Designing a small binder for a bacterial four helix bundle protein

The binder, a 63-residue minibinder, covers a patch of this bacterial four helix bundle protein made of two helical stretches and an adjoining loop. Nonpolar side chains occupy the middle, with a basic loop on one side and an acidic cluster on the other. All structures and binding effects here are computed, not measured.

Target sequence: MRDEVDKDEGGGVRDESEKDPSFPVSIPAEGKPRQDLRNRLKVYALRVLKLYDALPKRGAVHIITHQLARSGTSPLAHYREACRAKSNADFISKIEGGLQELDESDGWLELLVDGKYVPAKKLESLRAETNELISIFVTMVVNTKKRGKR

Starting binder: MSERERDIARFARTLEEAAETDDEIEDGDDNGLTDEEMRRLERRLPKLLRRLVRLQRRIRRQA

This is the structural model for those sequences.
Amino acid sequence: MRDEVDKDEGGGVRDESEKDPSFPVSIPAEGKPRQDLRNRLKVYALRVLKLYDALPKRGAVHIITHQLARSGTSPLAHYREACRAKSNADFISKIEGGLQELDESDGWLELLVDGKYVPAKKLESLRAETNELISIFVTMVVNTKKRGKR
Amino acid sequence: MSERERDIARFARTLEEAAETDDEIEDGDDNGLTDEEMRRLERRLPKLLRRLVRLQRRIRRQA
């Protein structure tokens, strides 16, 4: 039976992973529900794409924003796959993939500021959200690892 | 020169090369590039982009 996440990031609900009986049917949440995080990552992806659309399409700034568009839109896909994971190991793998993409995105955003392509004030909110999403993904990995231990 | 300083210099040069390669691809018809020349640039650009990601990771870990 698939775990239907209501309002919280996996908390208290109990995923279908019929081939791995040790996999918890519900991944306990810390923070927002799975549906809320999925939507939050979609909004993040759209904010990244809006930034891409607003910046020049030539030169070094284009290389940076093109890479950011790829890395900043990938965490949603990683999270969706994690929500369909068949085991704790599979879940951790997918979340760690998303975490790597978020860390890369933070690096590209930093470079846009340090390279003077975008004023720091304009990216403050997006950089803060990037770092908060990183913290959420780290917490999911840590909590899933703790649940797999006796 | 430290390893971090060398990686920063490599990153800057690689970023410049990637930007030039991308601009060349964009301008290729206007500049009269052959199909072979265009394919060579199109194979080169992904290699430069992968190198940028790799260098960025190394530099961030060294901080």
């Amino acid at each position: 039976m698939r775990d239907e996440v209501d309002k919280d990031e996996g908390g208290g609900v109990r995923d279908e992973s019929e081939k791995d009986p040790s996999f918890p049917v519900s991944i306990p949440a810390e923070g927002k529900p799975r549906q809320d995080l999925r939507n939050r990552l979609k909004v993040y992806a759209l904010r990244v794409l809006k930034l891409y659309d607003a910046l020049p399409k030539r030169g070094a700034v284009h290389i940076i924003t093109h890479q950011l568009a790829r890395s900043g839109t990938s965490p949603l896909a990683h999270y969706r796959e994690a929500c369909r994971a068949k085991s704790n190991a599979d879940f951790i793998s997918k979340i760690e993939g998303g975490l790597q993409e978020l860390d890369e995105s933070d690096g590209w955003l930093e470079l846009l500021v340090d390279g003077k392509y975008v004023p720091a004030k304009k990216l403050e909110s997006l950089r803060a959200e990037t770092n908060e999403l990183i913290s959420i993904f780290v917490t999911m990995v840590v909590n899933t690892k703790k649940r797999g231990k006796r | 020169m430290s390893e971090r300083e060398r990686d920063i210099a490599r990153f800057a040069r690689t970023l410049e090369e990637a930007a030039e390669t991308d601009d060349e691809i964009e301008d290729g018809d206007d500049n009269g590039l052959t199909d072979e020349e265009m394919r060579r640039l199109e194979r080169r650009l992904p290699k430069l982009l992968r190198r940028l990601v790799r260098l960025q990771r190394r530099i961030r870990r060294q901080a």

Each design is built on and compared with the reference, the best design so far. Mutations always refer to the binder.

Problem. Asn replaces Asp22, which rests on target Ile63, and Met replaces Gln56, which lies against target Gly107 and Trp108. What do D22N and Q56M do?

Solution. Together they are predicted to boost binding, and this design becomes the reference. Both keep their partners. Less polar side chains probably suit these nonpolar neighbours, though neither mutation can be credited alone.

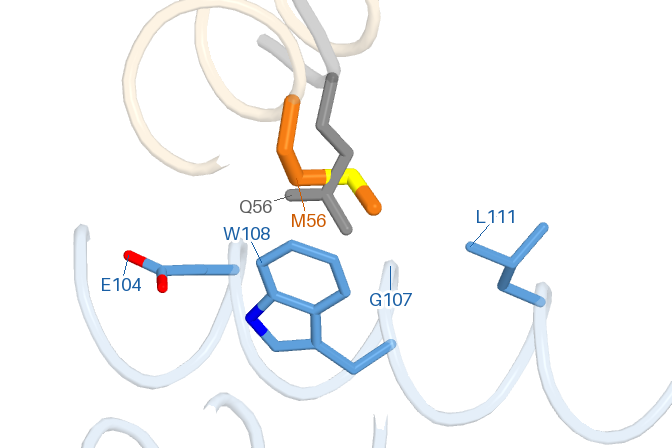
Q56M beside target Gly107 and Trp108, with the old side chain gray, the new one orange and target residues blue. These views use one predicted model apiece and draw its polar contacts as dashes; the text goes by what most predictions agree on, which may be fewer bonds.

Problem. Asp23 touches target Arg58 and hydrogen bonds to the Gly59 backbone, while Leu52 grazes target Ile63 and Trp108. How do D23K and L52M fare?

Solution. Predicted binding is greatly diminished. Met52 settles against both neighbours, but Lys23 has no lasting partner, and binder Asp27 loses its salt bridge to target Arg58. A positive charge beside the basic loop is the likelier culprit.

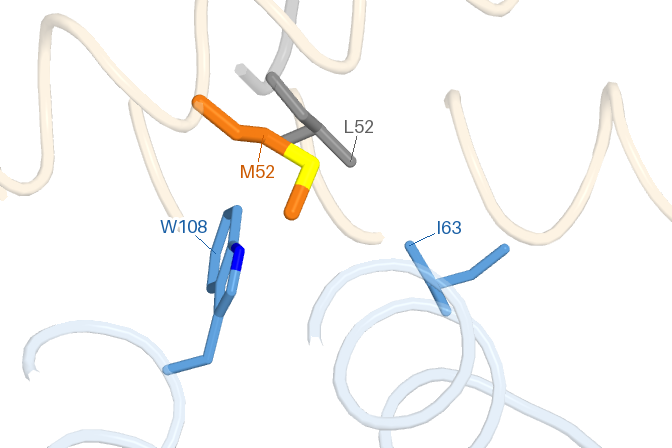
L52M with target Ile63 and Trp108.

Problem. Val53 only brushes target Gln67, Arg70, Glu104 and Trp108. What follows from V53H?

Solution. The mutation is predicted to diminish binding. His53 hydrogen bonds to Gln67 and Glu104, but binder Leu49 leaves target Ile63 and binder Arg57 leaves target Gln100. The ring may crowd the helix.

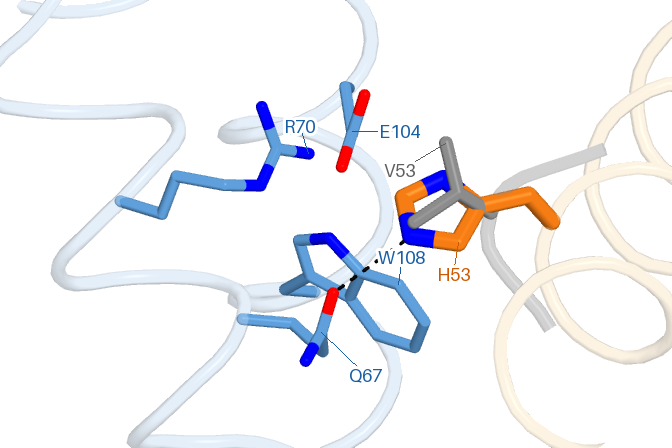
V53H among target Gln67, Arg70, Glu104 and Trp108.

Problem. Ala19 sits against target Gly59 and Ala60, and Arg60 forms salt bridges with target Asp103, Asp106 and Glu110. What about A19L with R60S?

Solution. The pair is predicted to diminish binding severely, and no reliable pose emerges. Leucine may be too large and serine cannot form salt bridges, so either could be responsible.

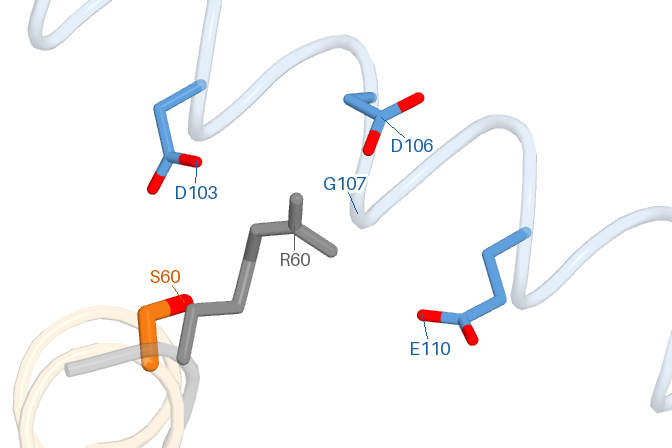
R60S laid onto the earlier design's pose, near target Asp103, Asp106 and Glu110.

Problem. Glu26 skims target Arg58, and Asp27 forms a salt bridge with it. Where do E26D and D27A lead?

Solution. Binding is predicted to diminish sharply. Asp26 merely grazes target Lys57, Ala27 has no stable contact, and binder Asp23 no longer rests on Arg58. Losing the salt bridge probably loosens the hold on the loop.

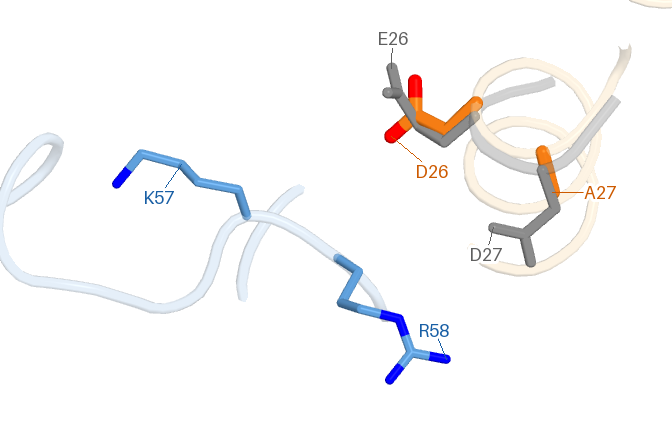
E26D and D27A near target Lys57 and Arg58.

Problem. Return to Val53 and its faint contacts around target Glu104. How does V53F compare?

Solution. It is predicted to diminish binding greatly. Phe53 lies against Glu104, while binder Ala19 loses target Ala60 and binder Arg57 loses target Gln100. A bulky, nonpolar ring seems ill suited to this largely polar spot.

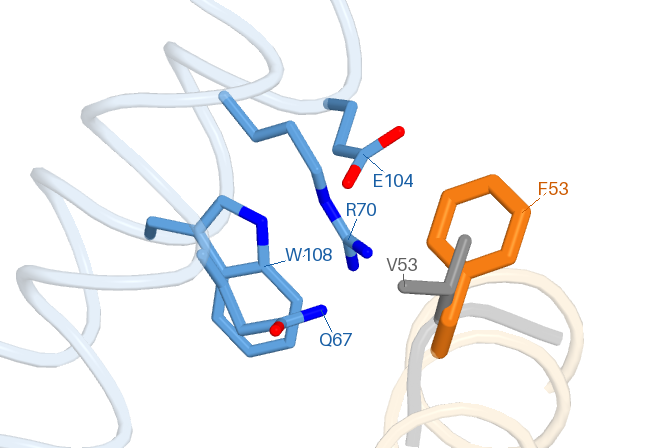
V53F with target Gln67, Arg70, Glu104 and Trp108.

Problem. Leu15 nestles among target Ala60, Ile63 and Ile64. What is the effect of L15F?

Solution. Predicted binding is strongly diminished, and the binder cannot be placed with confidence. Both side chains are hydrophobic, so the trouble is probably shape or size.

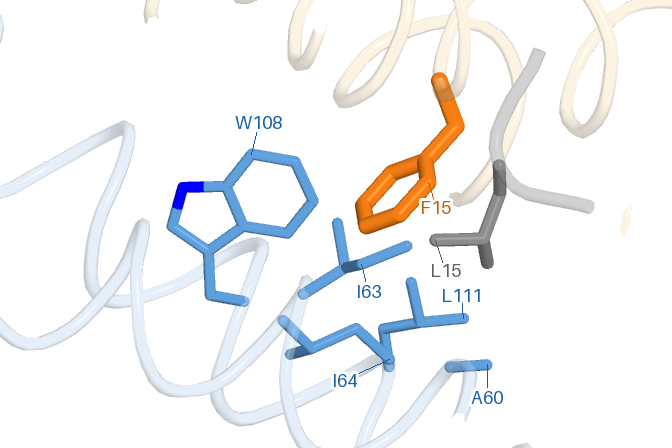
L15F by target Ala60, Ile63 and Ile64.

Problem. Phe11 lies on target Trp108 and Leu111. What does the added hydroxyl of F11Y do?

Solution. It is predicted to diminish binding. The pose shifts, Tyr11 hydrogen bonds to target Asp114, and binder Leu15 leaves target Ala60, Ile63 and Ile64. The new bond apparently fails to repay the lost hydrophobic contact.

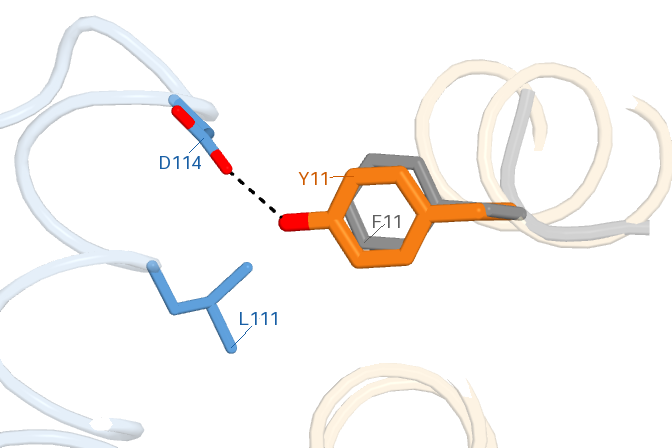
F11Y near target Leu111 and Asp114, with the old binder laid onto the new pose.

Problem. Arg57 touches target Gln100 and forms salt bridges with Glu101 and Glu104, but lies near the like charge of Arg70. How does R57Y turn out?

Solution. The change is predicted to diminish binding substantially. Tyr57 hydrogen bonds to the Gln100 backbone and touches Glu104. The lost salt bridges likely outweigh any relief from repulsion.

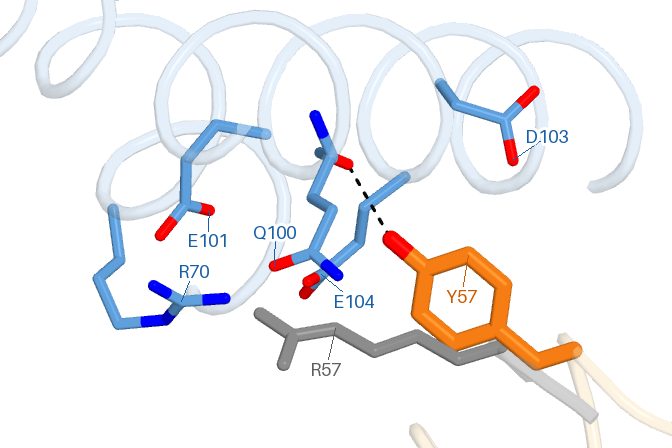
R57Y among target Arg70, Gln100, Glu101 and Glu104.

Problem. Leu52 makes only light contact with target Ile63 and Trp108. What comes of L52F?

Solution. Binding is predicted to diminish. Phe52 presses on Ile63, Gln67 and Trp108, but binder Ala19, Met56 and Arg57 lose contacts. Filling this space may displace better contacts elsewhere.

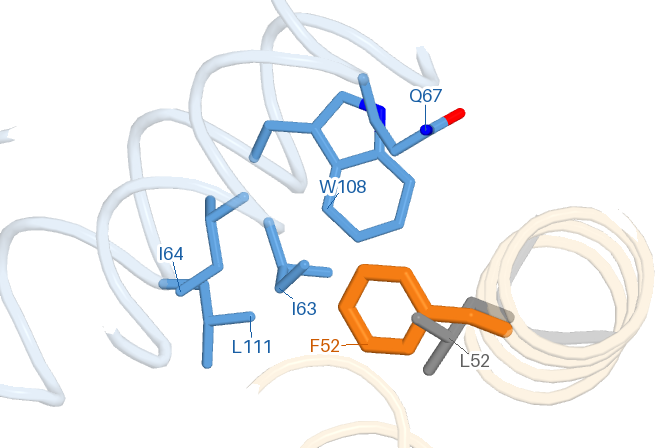
L52F with target Ile63, Gln67 and Trp108.

Problem. Val53 still barely reaches target Gln67, Arg70, Glu104 and Trp108. What does V53S bring?

Solution. Serine is predicted to boost binding, and the design becomes the reference. Ser53 hydrogen bonds to Arg70 and Glu104, and binder Leu49 gains a backbone hydrogen bond with Gln67. Histidine also made hydrogen bonds, so being small as well as polar appears to matter.

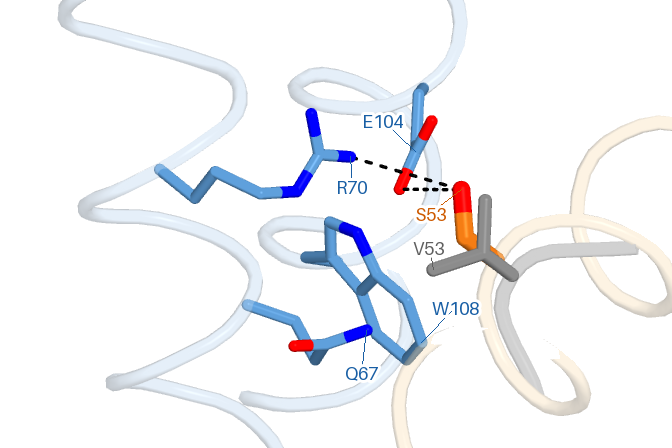
V53S among target Gln67, Arg70, Glu104 and Trp108.

Problem. Glu26 lies at the fringe of target Lys57 and Arg58. What happens with E26V?

Solution. Predicted binding is about the same, and the reference stays. Val26 just brushes Arg58. This acid seems dispensable, which points to D27A as the costlier mutation in the earlier pair.

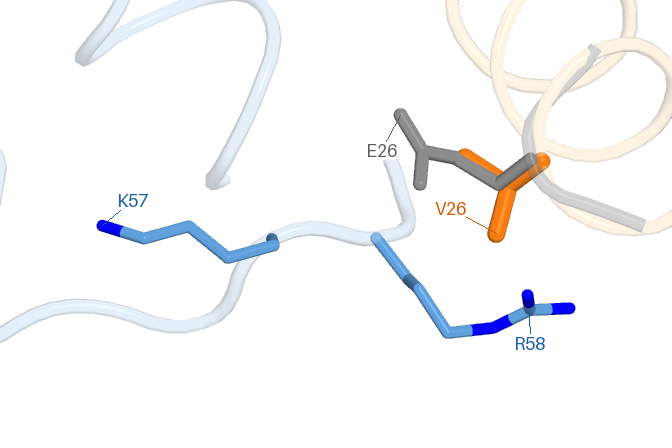
E26V near target Lys57 and Arg58.

Problem. Met38 has no lasting target contact, while Leu49 touches target Ile63 and Gln67. How do M38V and L49Y perform?

Solution. They leave predicted binding essentially unchanged and are not kept. Val38 stays clear of the target, and Tyr49 retains the old contacts while adding target His66. There seems to be room here, but little to gain.

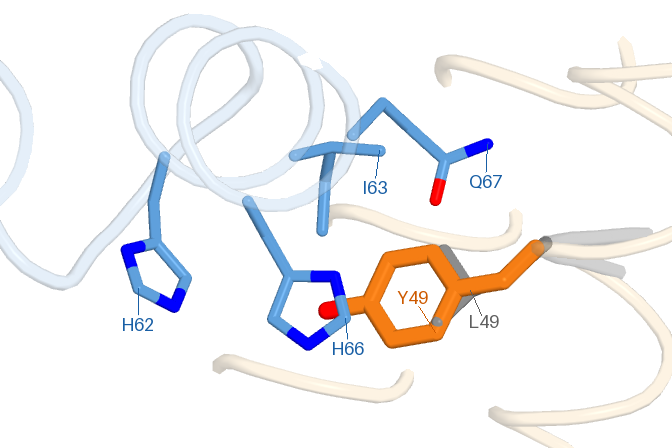
L49Y beside target Ile63, His66 and Gln67.

Problem. Glu26 grazes the target's basic loop, and Arg50 has no regular partner. What results from E26V with R50D?

Solution. Little change in binding is predicted, so the reference stands. Val26 skims target Arg58. Asp50 forms a salt bridge with target Arg70, but binder Ser53 loses its hydrogen bond to that residue, so the effects may cancel.

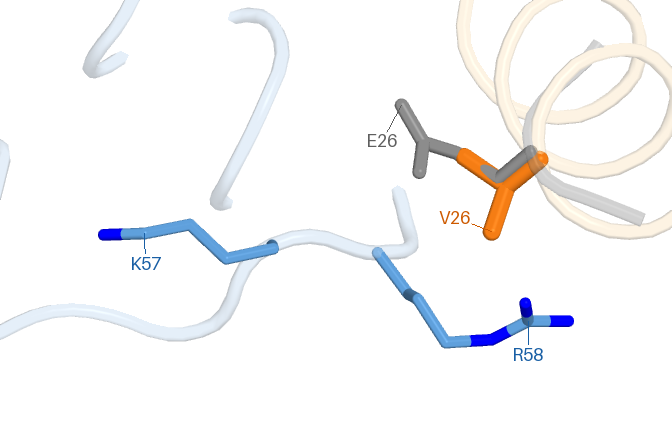
E26V with target Lys57 and Arg58.

Problem. Ala19 now rests on target Gly59. What does A19L do by itself?

Solution. It is predicted to diminish binding greatly. Leu19 still touches Gly59, but binder Leu15 loses target Ala60 and Ile64, and binder Ala18 loses target Ile63. Leucine probably props the helix away. This could explain the earlier loss with R60S, whose own effect remains unknown.

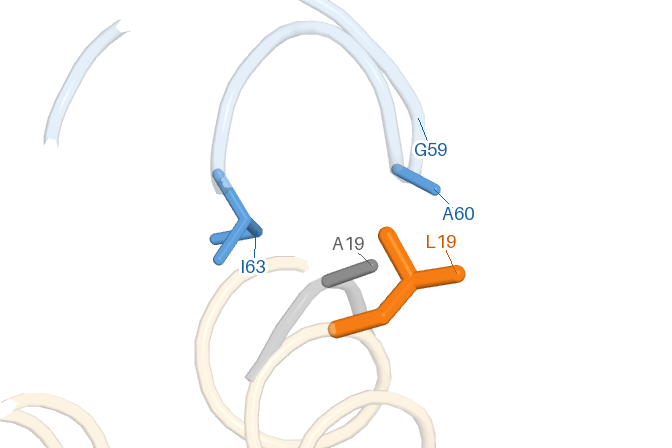
A19L by target Gly59, Ala60 and Ile63.

Problem. Leu49 contacts target Ile63 and Gln67, and Arg60 pairs with target Asp103, Asp106 and Glu110. What about L49N and R60K?

Solution. Predicted binding holds roughly level, and the reference is retained. Asn49 gives up Ile63 but adds a hydrogen bond to Gln67. Lys60 loses Glu110 yet still pairs with both aspartates, which may be enough.

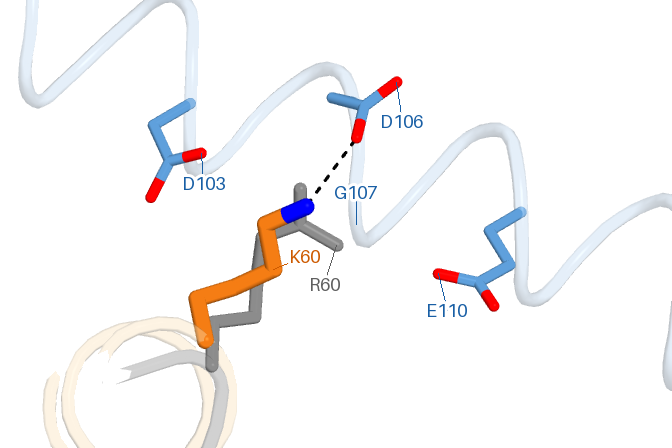
R60K among target Asp103, Asp106 and Glu110.

Problem. Leu52 lightly touches target Ile63, Gln67 and Trp108. How does L52E fare?

Solution. Binding is predicted to diminish drastically, with no dependable pose. A charge is probably costly to bury beside isoleucine and tryptophan, even where leucine makes little contact.

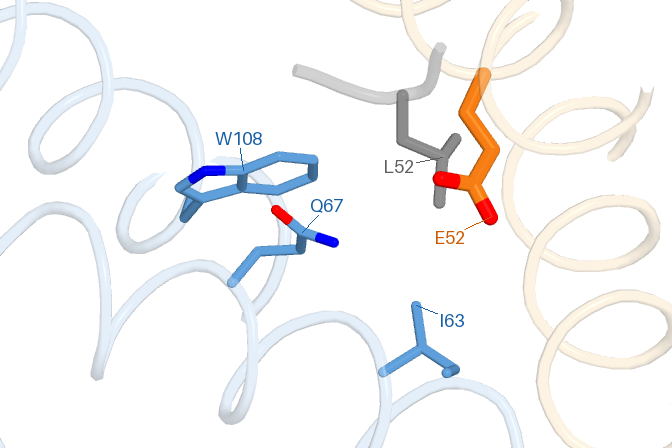
L52E near target Ile63, Gln67 and Trp108.

The best design overall carries D22N, Q56M and V53S. It is predicted to bind far better than the starting binder, and its interface is modelled with confidence.

Final binder: MSERERDIARFARTLEEAAETNDEIEDGDDNGLTDEEMRRLERRLPKLLRRLSRLMRRIRRQA

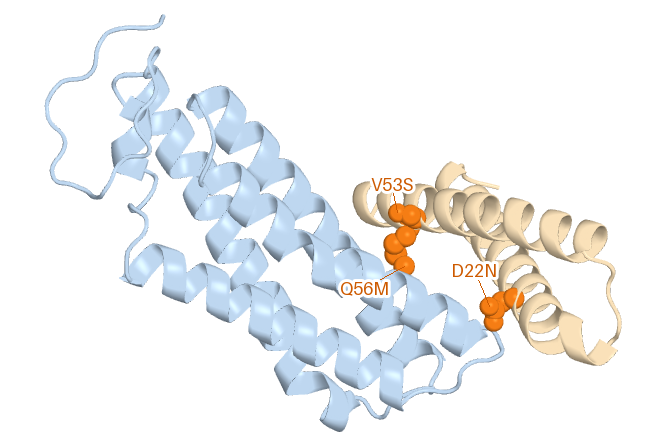
The whole final complex, with the target pale blue, the binder pale orange and side chains that differ from the start as orange spheres.

What does this target want? In the middle, the predictions favor closely fitted nonpolar side chains: binder Phe11 on target Trp108 and Leu111, Leu15 on Ala60, Ile63 and Ile64, and a small Ala19 against Gly59, with leucine kept at 52. Binder Asn22 and Met56 are favored as a pair. Position 53 does best with a small polar side chain linking target Arg70 and Glu104.

At the edges, the predictions favor complementary charge: binder Asp23 and Asp27 facing the loop around target Arg58, and binder Arg57 with arginine or perhaps lysine at 60 facing the acidic cluster. Binder positions 26, 38, 49 and 50 appear tolerant. The predictions argue against extra bulk at 15, 19, 52 or 53, tyrosine at 11, an acid at 52, and giving up the salt bridges at 27 or 57, even where the replacement brings new contacts.